User: The target is the pterin-binding domain-containing protein from Arthrobacter.

Target sequence: MTNGDLQKIRVAAADKEDVEFELDRAELILKEAVTEALSHGEDIEVVAEVAELPLDDVAKLAGRTADPGPILPL

Starting nanobody, numbered sequentially along the chain: QVQLVESGGGLVQAGGSLTLSCVASGRPISDFSMGWFRQAPGKEREFVAAITRRVGRTNYADSVKGRFTISRDDAKNTVYLQMNSLKPEETAVYYCAATDSSRFLYDYEYYDYWGQGTQVTVSS

A model of the two together, with the target as the first chain:
Amino acid sequence: MTNGDLQKIRVAAADKEDVEFELDRAELILKEAVTEALSHGEDIEVVAEVAELPLDDVAKLAGRTADPGPILPL
Amino acid sequence: QVQLVESGGGLVQAGGSLTLSCVASGRPISDFSMGWFRQAPGKEREFVAAITRRVGRTNYADSVKGRFTISRDDAKNTVYLQMNSLKPEETAVYYCAATDSSRFLYDYEYYDYWGQGTQVTVSS
Repeated sequence: MTNGDLQKIRVAAADKEDVEFELDRAELILKEAVTEALSHGEDIEVVAEVAELPLDDVAKLAGRTADPGPILPL
Repeated sequence: QVQLVESGGGLVQAGGSLTLSCVASGRPISDFSMGWFRQAPGKEREFVAAITRRVGRTNYADSVKGRFTISRDDAKNTVYLQMNSLKPEETAVYYCAATDSSRFLYDYEYYDYWGQGTQVTVSS
């Protein structure tokens, strides 16, 4: 193996990025499922418990879906 | 320090297509994961698409899957968003963003650099 140290680093960095991407994909799917459940009227506290997400994070998603109201800043 | 400039926005009829471009200067886009976000009047900035730095993996908001494609050309220091089958509700300012993170690419708070945006208007 020629210059094996740098090649090992390149492979490991690419493999790390692929794992990180798969986690992002799973988290986006979860966020979108939470958003849909909230739009159907599911209780915020129940959704947060089932999703294993902080209540504040779920409440932010609920505010986005439940309140299309006026722009607060300015 | 990197500057991002979006272009390619405009007026298009429903069902039409547009390609957005985002040209970077100051640093190569090979340093970054890249994302597209959009903001309609009265709404929060929303995730559209992201592309990873090293391998070029792509992730999309469910609402645009199958219709939008993010791509990057590191040699031209440019990121693209191909938008097909556009709907009136996709009228928004579209933003290009960059981060040196490989995580949370769906979350606008994790992006460090932003363009000024380009308006896309889809008429019915």

Expert: All structures and binding outcomes discussed here are computed, not measured.

User: In the binder's CDR3, S102 lies against the target's E20 and hydrogen-bonds to it. Characterise the predicted binding outcome of S102W.

Expert: Greatly impaired binding is predicted. Tryptophan keeps both interactions with E20, and the binder gains contacts with the target's D24 and R25. In CDR2, however, T52 loses the target's E17 and R54 loses A13. The bulky ring probably shifts how the binder sits. The starting design remains the baseline.

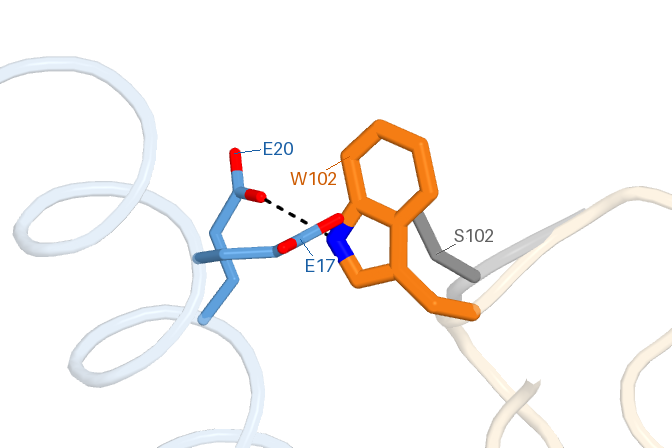
S102W near the target's E17 and E20, with the old binder laid onto the new pose; the old side chain is gray, the new one orange and target residues blue. Only one of the repeated predictions is pictured each time, with dashes for its possible hydrogen bonds; a bond that most other predictions lack is treated as absent in the text.

User: The binder's R54, in CDR2, touches the target's A13 and E17, with a backbone hydrogen bond to E17. Would the R54L mutant be expected to bind better or worse than the baseline?

Expert: Better, by prediction. Leucine keeps those contacts, and the neighboring R53 adds a backbone hydrogen bond to E17. Arginine forms no salt bridge here, so a compact nonpolar side chain may better suit A13 and the carbon stretch of E17. R54L becomes the baseline.

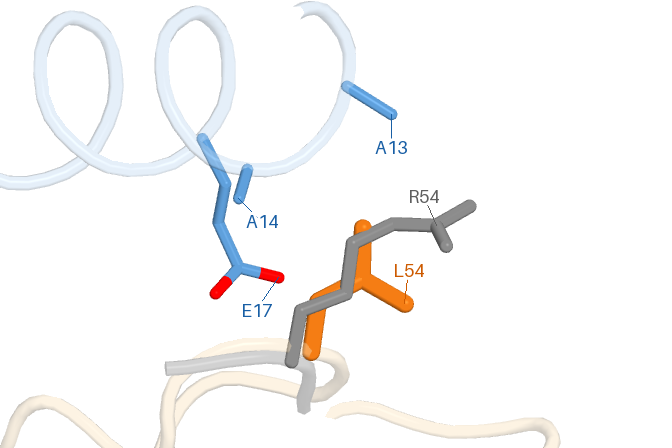
R54L with the target's A13, A14 and E17.

User: Besides that R53 bond, the binder's R57 forms salt bridges with the target's D18 and E22 and rests on F21. Its Y106, in CDR3, lies along D24, E27 and L28, hydrogen-bonding to E27. Tighter or looser predicted binding after R53S+R57L+Y106F?

Expert: Much looser in the model, so the baseline stays. No reliable binding arrangement emerges, which leaves the new contacts unknown. Removing two positive charges and a hydroxyl plausibly costs a lot against this acidic surface, but no single substitution can be blamed.

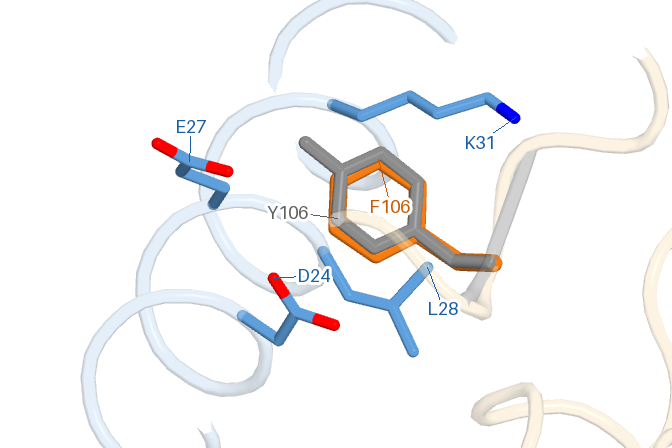
Y106F with the target's D24, E27, L28 and K31, the mutant laid onto the earlier design's pose.

User: The binder's L54 sits against the target's A13 and E17. Does L54H make it a weaker binder in the prediction?

Expert: Yes, predicted to be far weaker. Histidine adds a hydrogen bond to E17 but loses A13, and the binder's T52, R53 and V55 each give up a contact. A polar ring seems to seat the loop less well than leucine, which is retained.

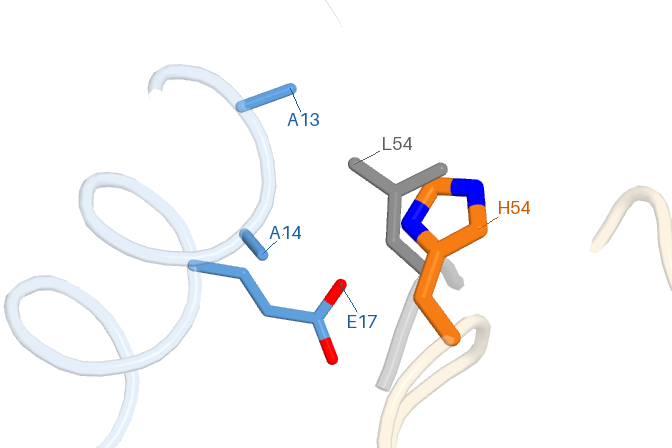
L54H with the target's A13, A14 and E17.

User: The binder's N59, in CDR2, touches the target's F21 and R25. In CDR3, S102 hydrogen-bonds to E20, and the F104 backbone to D24. Does N59L+S102T+F104H show enhanced predicted affinity over the baseline?

Expert: Yes, the computed affinity is enhanced. L59 keeps F21 and R25 and also reaches the target's L28. Both hydrogen bonds persist, and the binder's R103 now rests against D24. Leucine bridging the hydrophobic F21 and L28 is a plausible reason, though the three changes come together. This mutant is the new baseline.

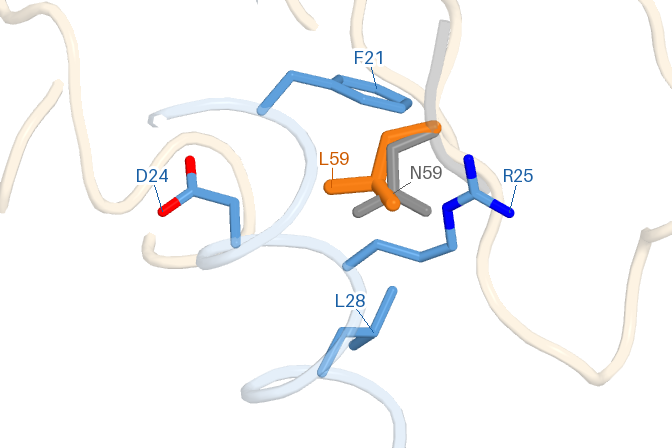
N59L with the target's F21, D24, R25 and L28.

User: The binder's R103 lies along the target's E20, L23 and D24, with salt bridges to D24 and E27. T102 hydrogen-bonds to E20, and Y106 to E27. What is your best estimate of whether T102S+R103L+Y106F strengthens, weakens or preserves binding?

Expert: Weakens, by this prediction. S102 still bonds to E20, but L103 keeps only E20 and L23, with no salt bridges. F106 gains contact with the target's K31 while losing the bond to E27. The missing polar interactions probably outweigh that gain, and the baseline stands.

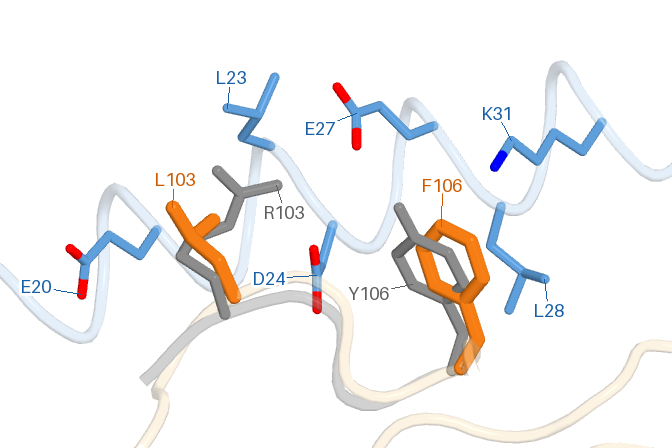
Y106F and R103L with the target's E20, L23, D24, E27, L28 and K31.

User: The binder's T52 hydrogen-bonds to the target's E17 and touches E17 and F21. Its G56 only grazes E17, as E109 does the target's K60. Characterise the predicted outcome of T52K+G56A+E109Y.

Expert: Binding is predicted to be severely impaired, and none of these is kept. K52 still touches E17 and F21 and forms a salt bridge with E20, but the hydrogen bonds from positions 52 and 53 to E17 disappear. A56 and Y109 make no lasting contact. A longer side chain at 52 or the loss of glycine's flexibility could be disturbing CDR2.

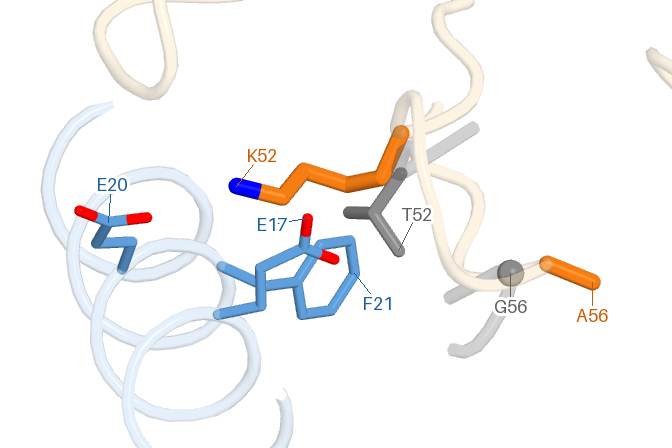
T52K and G56A with the target's E17, E20 and F21.

User: The binder's T102 hydrogen-bonds to the target's E20. Would T102S alone be expected to bind better or worse than the baseline?

Expert: Neither; it is predicted to be about the same, and T102 stays. Serine makes the same bond, so a small hydroxyl side chain appears sufficient. This suggests that the earlier gain owes more to N59L or F104H, and the loss with T102S+R103L+Y106F to its other two substitutions.

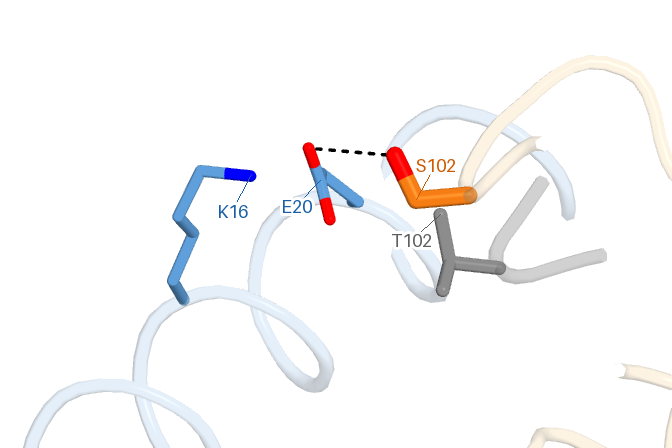
T102S with the target's K16 and E20.

User: The binder's R103 touches the target's E20 and L23 and pairs with D24 and E27. Tighter or looser modelled binding after R103K?

Expert: Looser, as modelled, so arginine stays. Lysine retains only the contact with E20 and forms neither salt bridge. Positive charge alone seems insufficient: arginine's longer reach and broad guanidinium group probably let it engage both carboxylates at once.

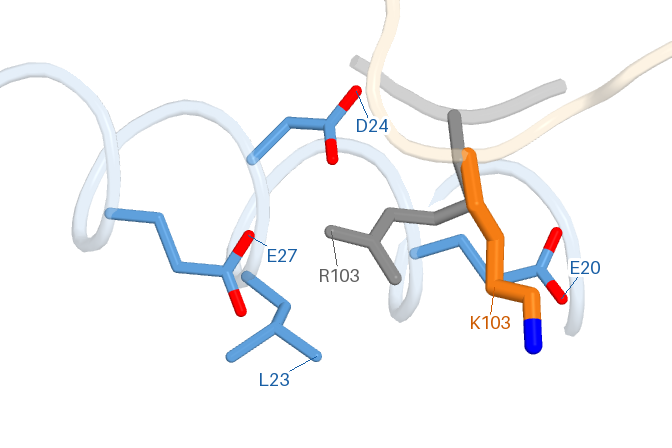
R103K with the target's E20, L23, D24 and E27.

User: In the binder, L54 contacts the target's A13 and E17, the H104 backbone bonds to D24, and Y106 covers D24, E27 and L28. Is L54Q+H104K+Y106N predicted to be a weaker binder?

Expert: Yes, much weaker by prediction, and the baseline is unchanged. K104 keeps the backbone bond and adds a salt bridge to E27, but N106 touches only L28. Q54 loses A13 and its backbone bond to E17, while the binder's T52 and R53 also let go of E17. Both loops appear to lose their fit, though the damage cannot be assigned to one substitution.

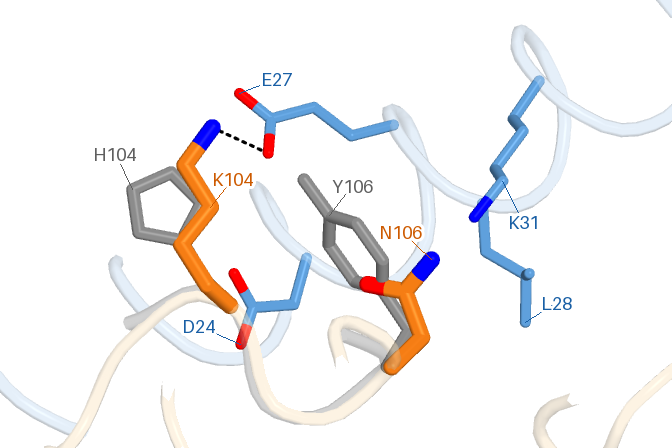
Y106N and H104K with the target's D24, E27, L28 and K31.

User: The binder's T58 just brushes the target's F21, R103 pairs with D24 and E27, and the L105 backbone hydrogen-bonds to D24. Does T58I+R103F+L105I show enhanced predicted affinity?

Expert: No, predicted affinity is diminished, so the baseline holds. I58 and I105 behave like the residues they replace. F103 covers the target's E20, L23 and D24 but cannot form salt bridges. The binder's T102 gains contact with E17, while R53 loses its bond there. The lost salt bridges are a likely cause, consistent with the other replacements of R103.

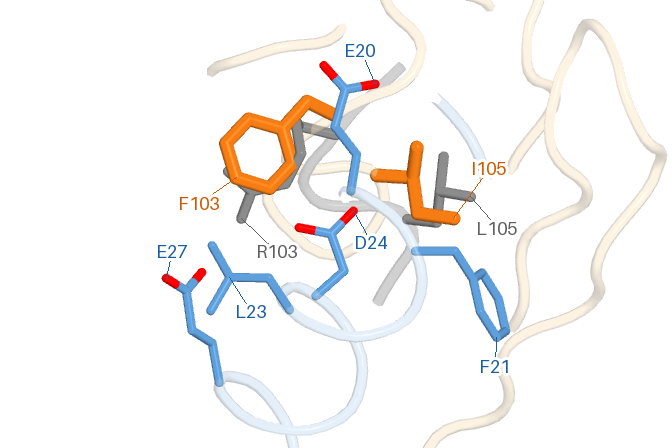
R103F and L105I with the target's E20, F21, L23, D24 and E27.

User: The binder's L105 engages the target's D24 through a backbone hydrogen bond. Would you estimate that L105V strengthens, weakens or preserves binding?

Expert: Preserves it, by this computed estimate. Valine keeps the bond and also nestles against D24, with no clear benefit. The backbone seems to do the main work here. L105 remains in the baseline.

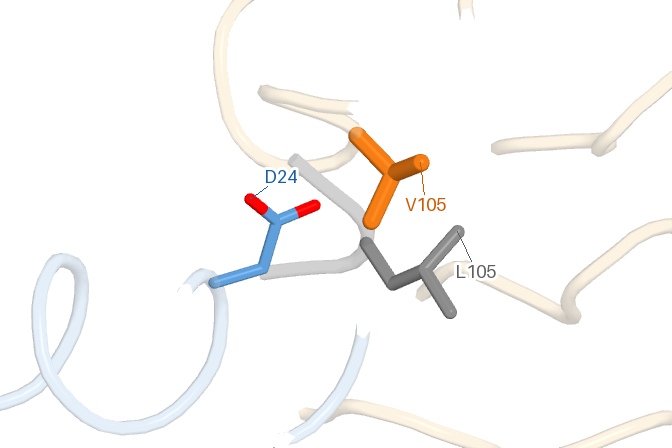
L105V with the target's D24.

User: For that same binder residue, with its backbone bond to the target's D24, characterise the predicted outcome of L105P.

Expert: Impaired binding is predicted, so proline is not adopted. It touches D24, but the hydrogen bond is gone, as is the bond from the binder's R53 to E17. Proline has no backbone NH to donate, which probably explains why it fares worse than valine.

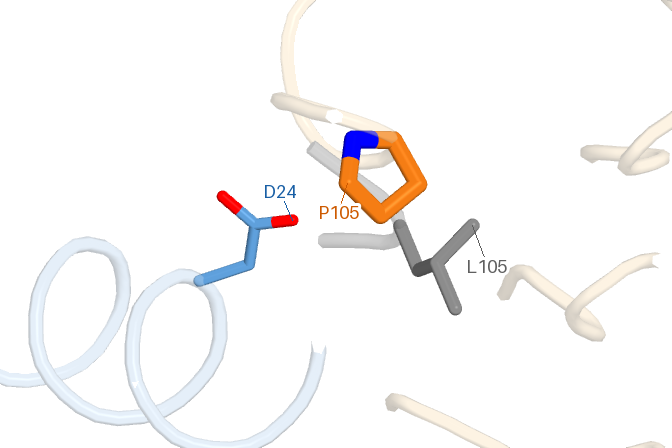
L105P with the target's D24.

User: The binder's E109, in CDR3, makes only glancing contact with the target's K60. Would E109N be expected to bind better or worse than the baseline?

Expert: Neither; the prediction is about level, and E109 stays. Asparagine has no consistent contact with the target. The position seems too peripheral for the loss of its charge to matter.

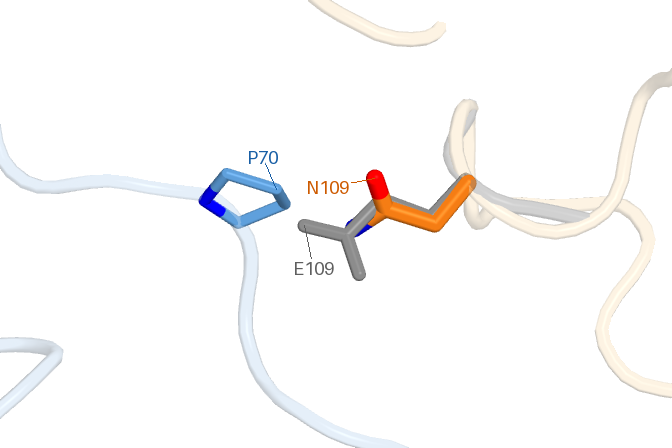
E109N with the target's P70, the old binder laid onto the new pose.

User: In the binder's CDR2, T52 and R53 hydrogen-bond to the target's E17, T52 also touches F21, and L59 spans F21, R25 and L28. Tighter or looser predicted binding after T52K+R53H+L59P?

Expert: Far looser in the model, so none is carried forward. The binder adopts a different pose. K52 forms a salt bridge with E17 and still meets F21, but H53 makes no stable contact and P59 keeps only F21. Proline may distort the strand, or lysine may crowd the interface; these effects cannot be separated.

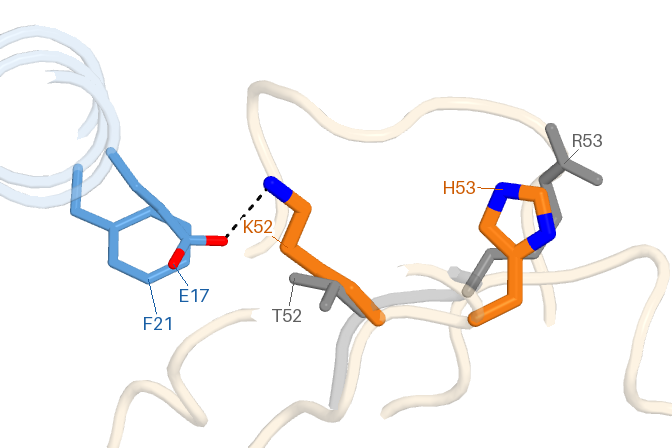
T52K and R53H with the target's E17 and F21, the old binder laid onto the new pose.

User: The binder's V55 rests on the target's A14, with a backbone hydrogen bond to E17. Does V55K make it a weaker binder in the prediction?

Expert: No, predicted binding is essentially unchanged, and V55 stays. Lysine keeps both interactions and reaches the target's D18, forming a salt bridge. The contacts do not explain why this brings no gain.

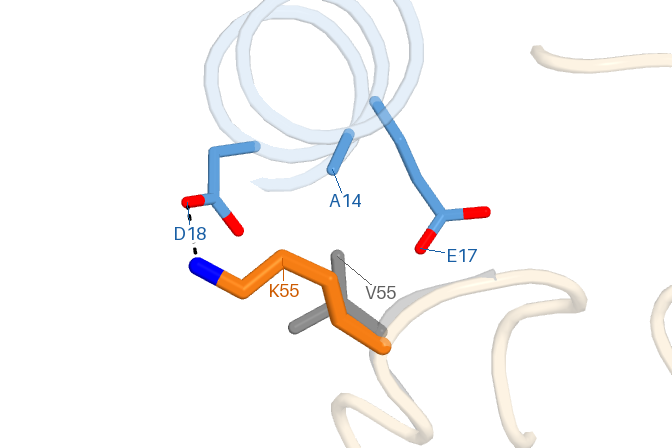
V55K with the target's A14, E17 and D18, the old binder laid onto the new pose.

User: Which design is best overall, and what does this target want from a binder?

Expert: The best is R54L+N59L+S102T+F104H, predicted to bind better than the starting nanobody, with a confidently modelled interface.

Its sequence is: QVQLVESGGGLVQAGGSLTLSCVASGRPISDFSMGWFRQAPGKEREFVAAITRLVGRTLYADSVKGRFTISRDDAKNTVYLQMNSLKPEETAVYYCAATDSTRHLYDYEYYDYWGQGTQVTVSS

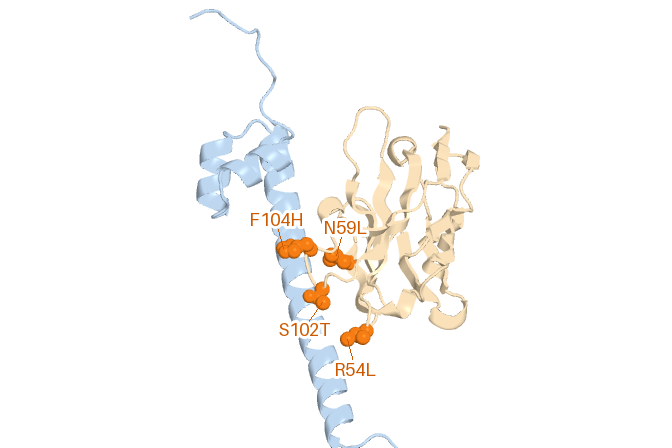
The whole final complex, with the target pale blue, the binder pale orange and the side chains that differ from the start as orange spheres.

The predictions favor a binder that follows the target's acidic helical face from A13 to E32, holding E17 with CDR2 and D24 and E27 with CDR3.

In CDR2, they favor leucine at 54 against the target's A13, and intact hydrogen bonds to E17 from T52 and the backbone of 53 to 55. L59 appears to suit the target's F21 and L28, beside the framework's F47, and R57 pairs with D18 and E22, although neither position is changed alone.

In CDR3, they favor serine or threonine at 102 for the target's E20, arginine at 103 for D24 and E27, and backbone hydrogen bonds from 104 and 105 to D24. Y106 supplies both a ring and a hydroxyl, and every mutant replacing it fares worse, though always alongside other substitutions.

V55K, L105V and E109N are tolerated. The predictions argue against tryptophan at 102, histidine at 54, proline at 105 and replacing R103, even with lysine. Both combinations containing T52K also fare poorly. Despite the target's acidity, no mutant that adds a lysine salt bridge improves predicted binding, so preserving the existing fit appears to matter more than adding charge.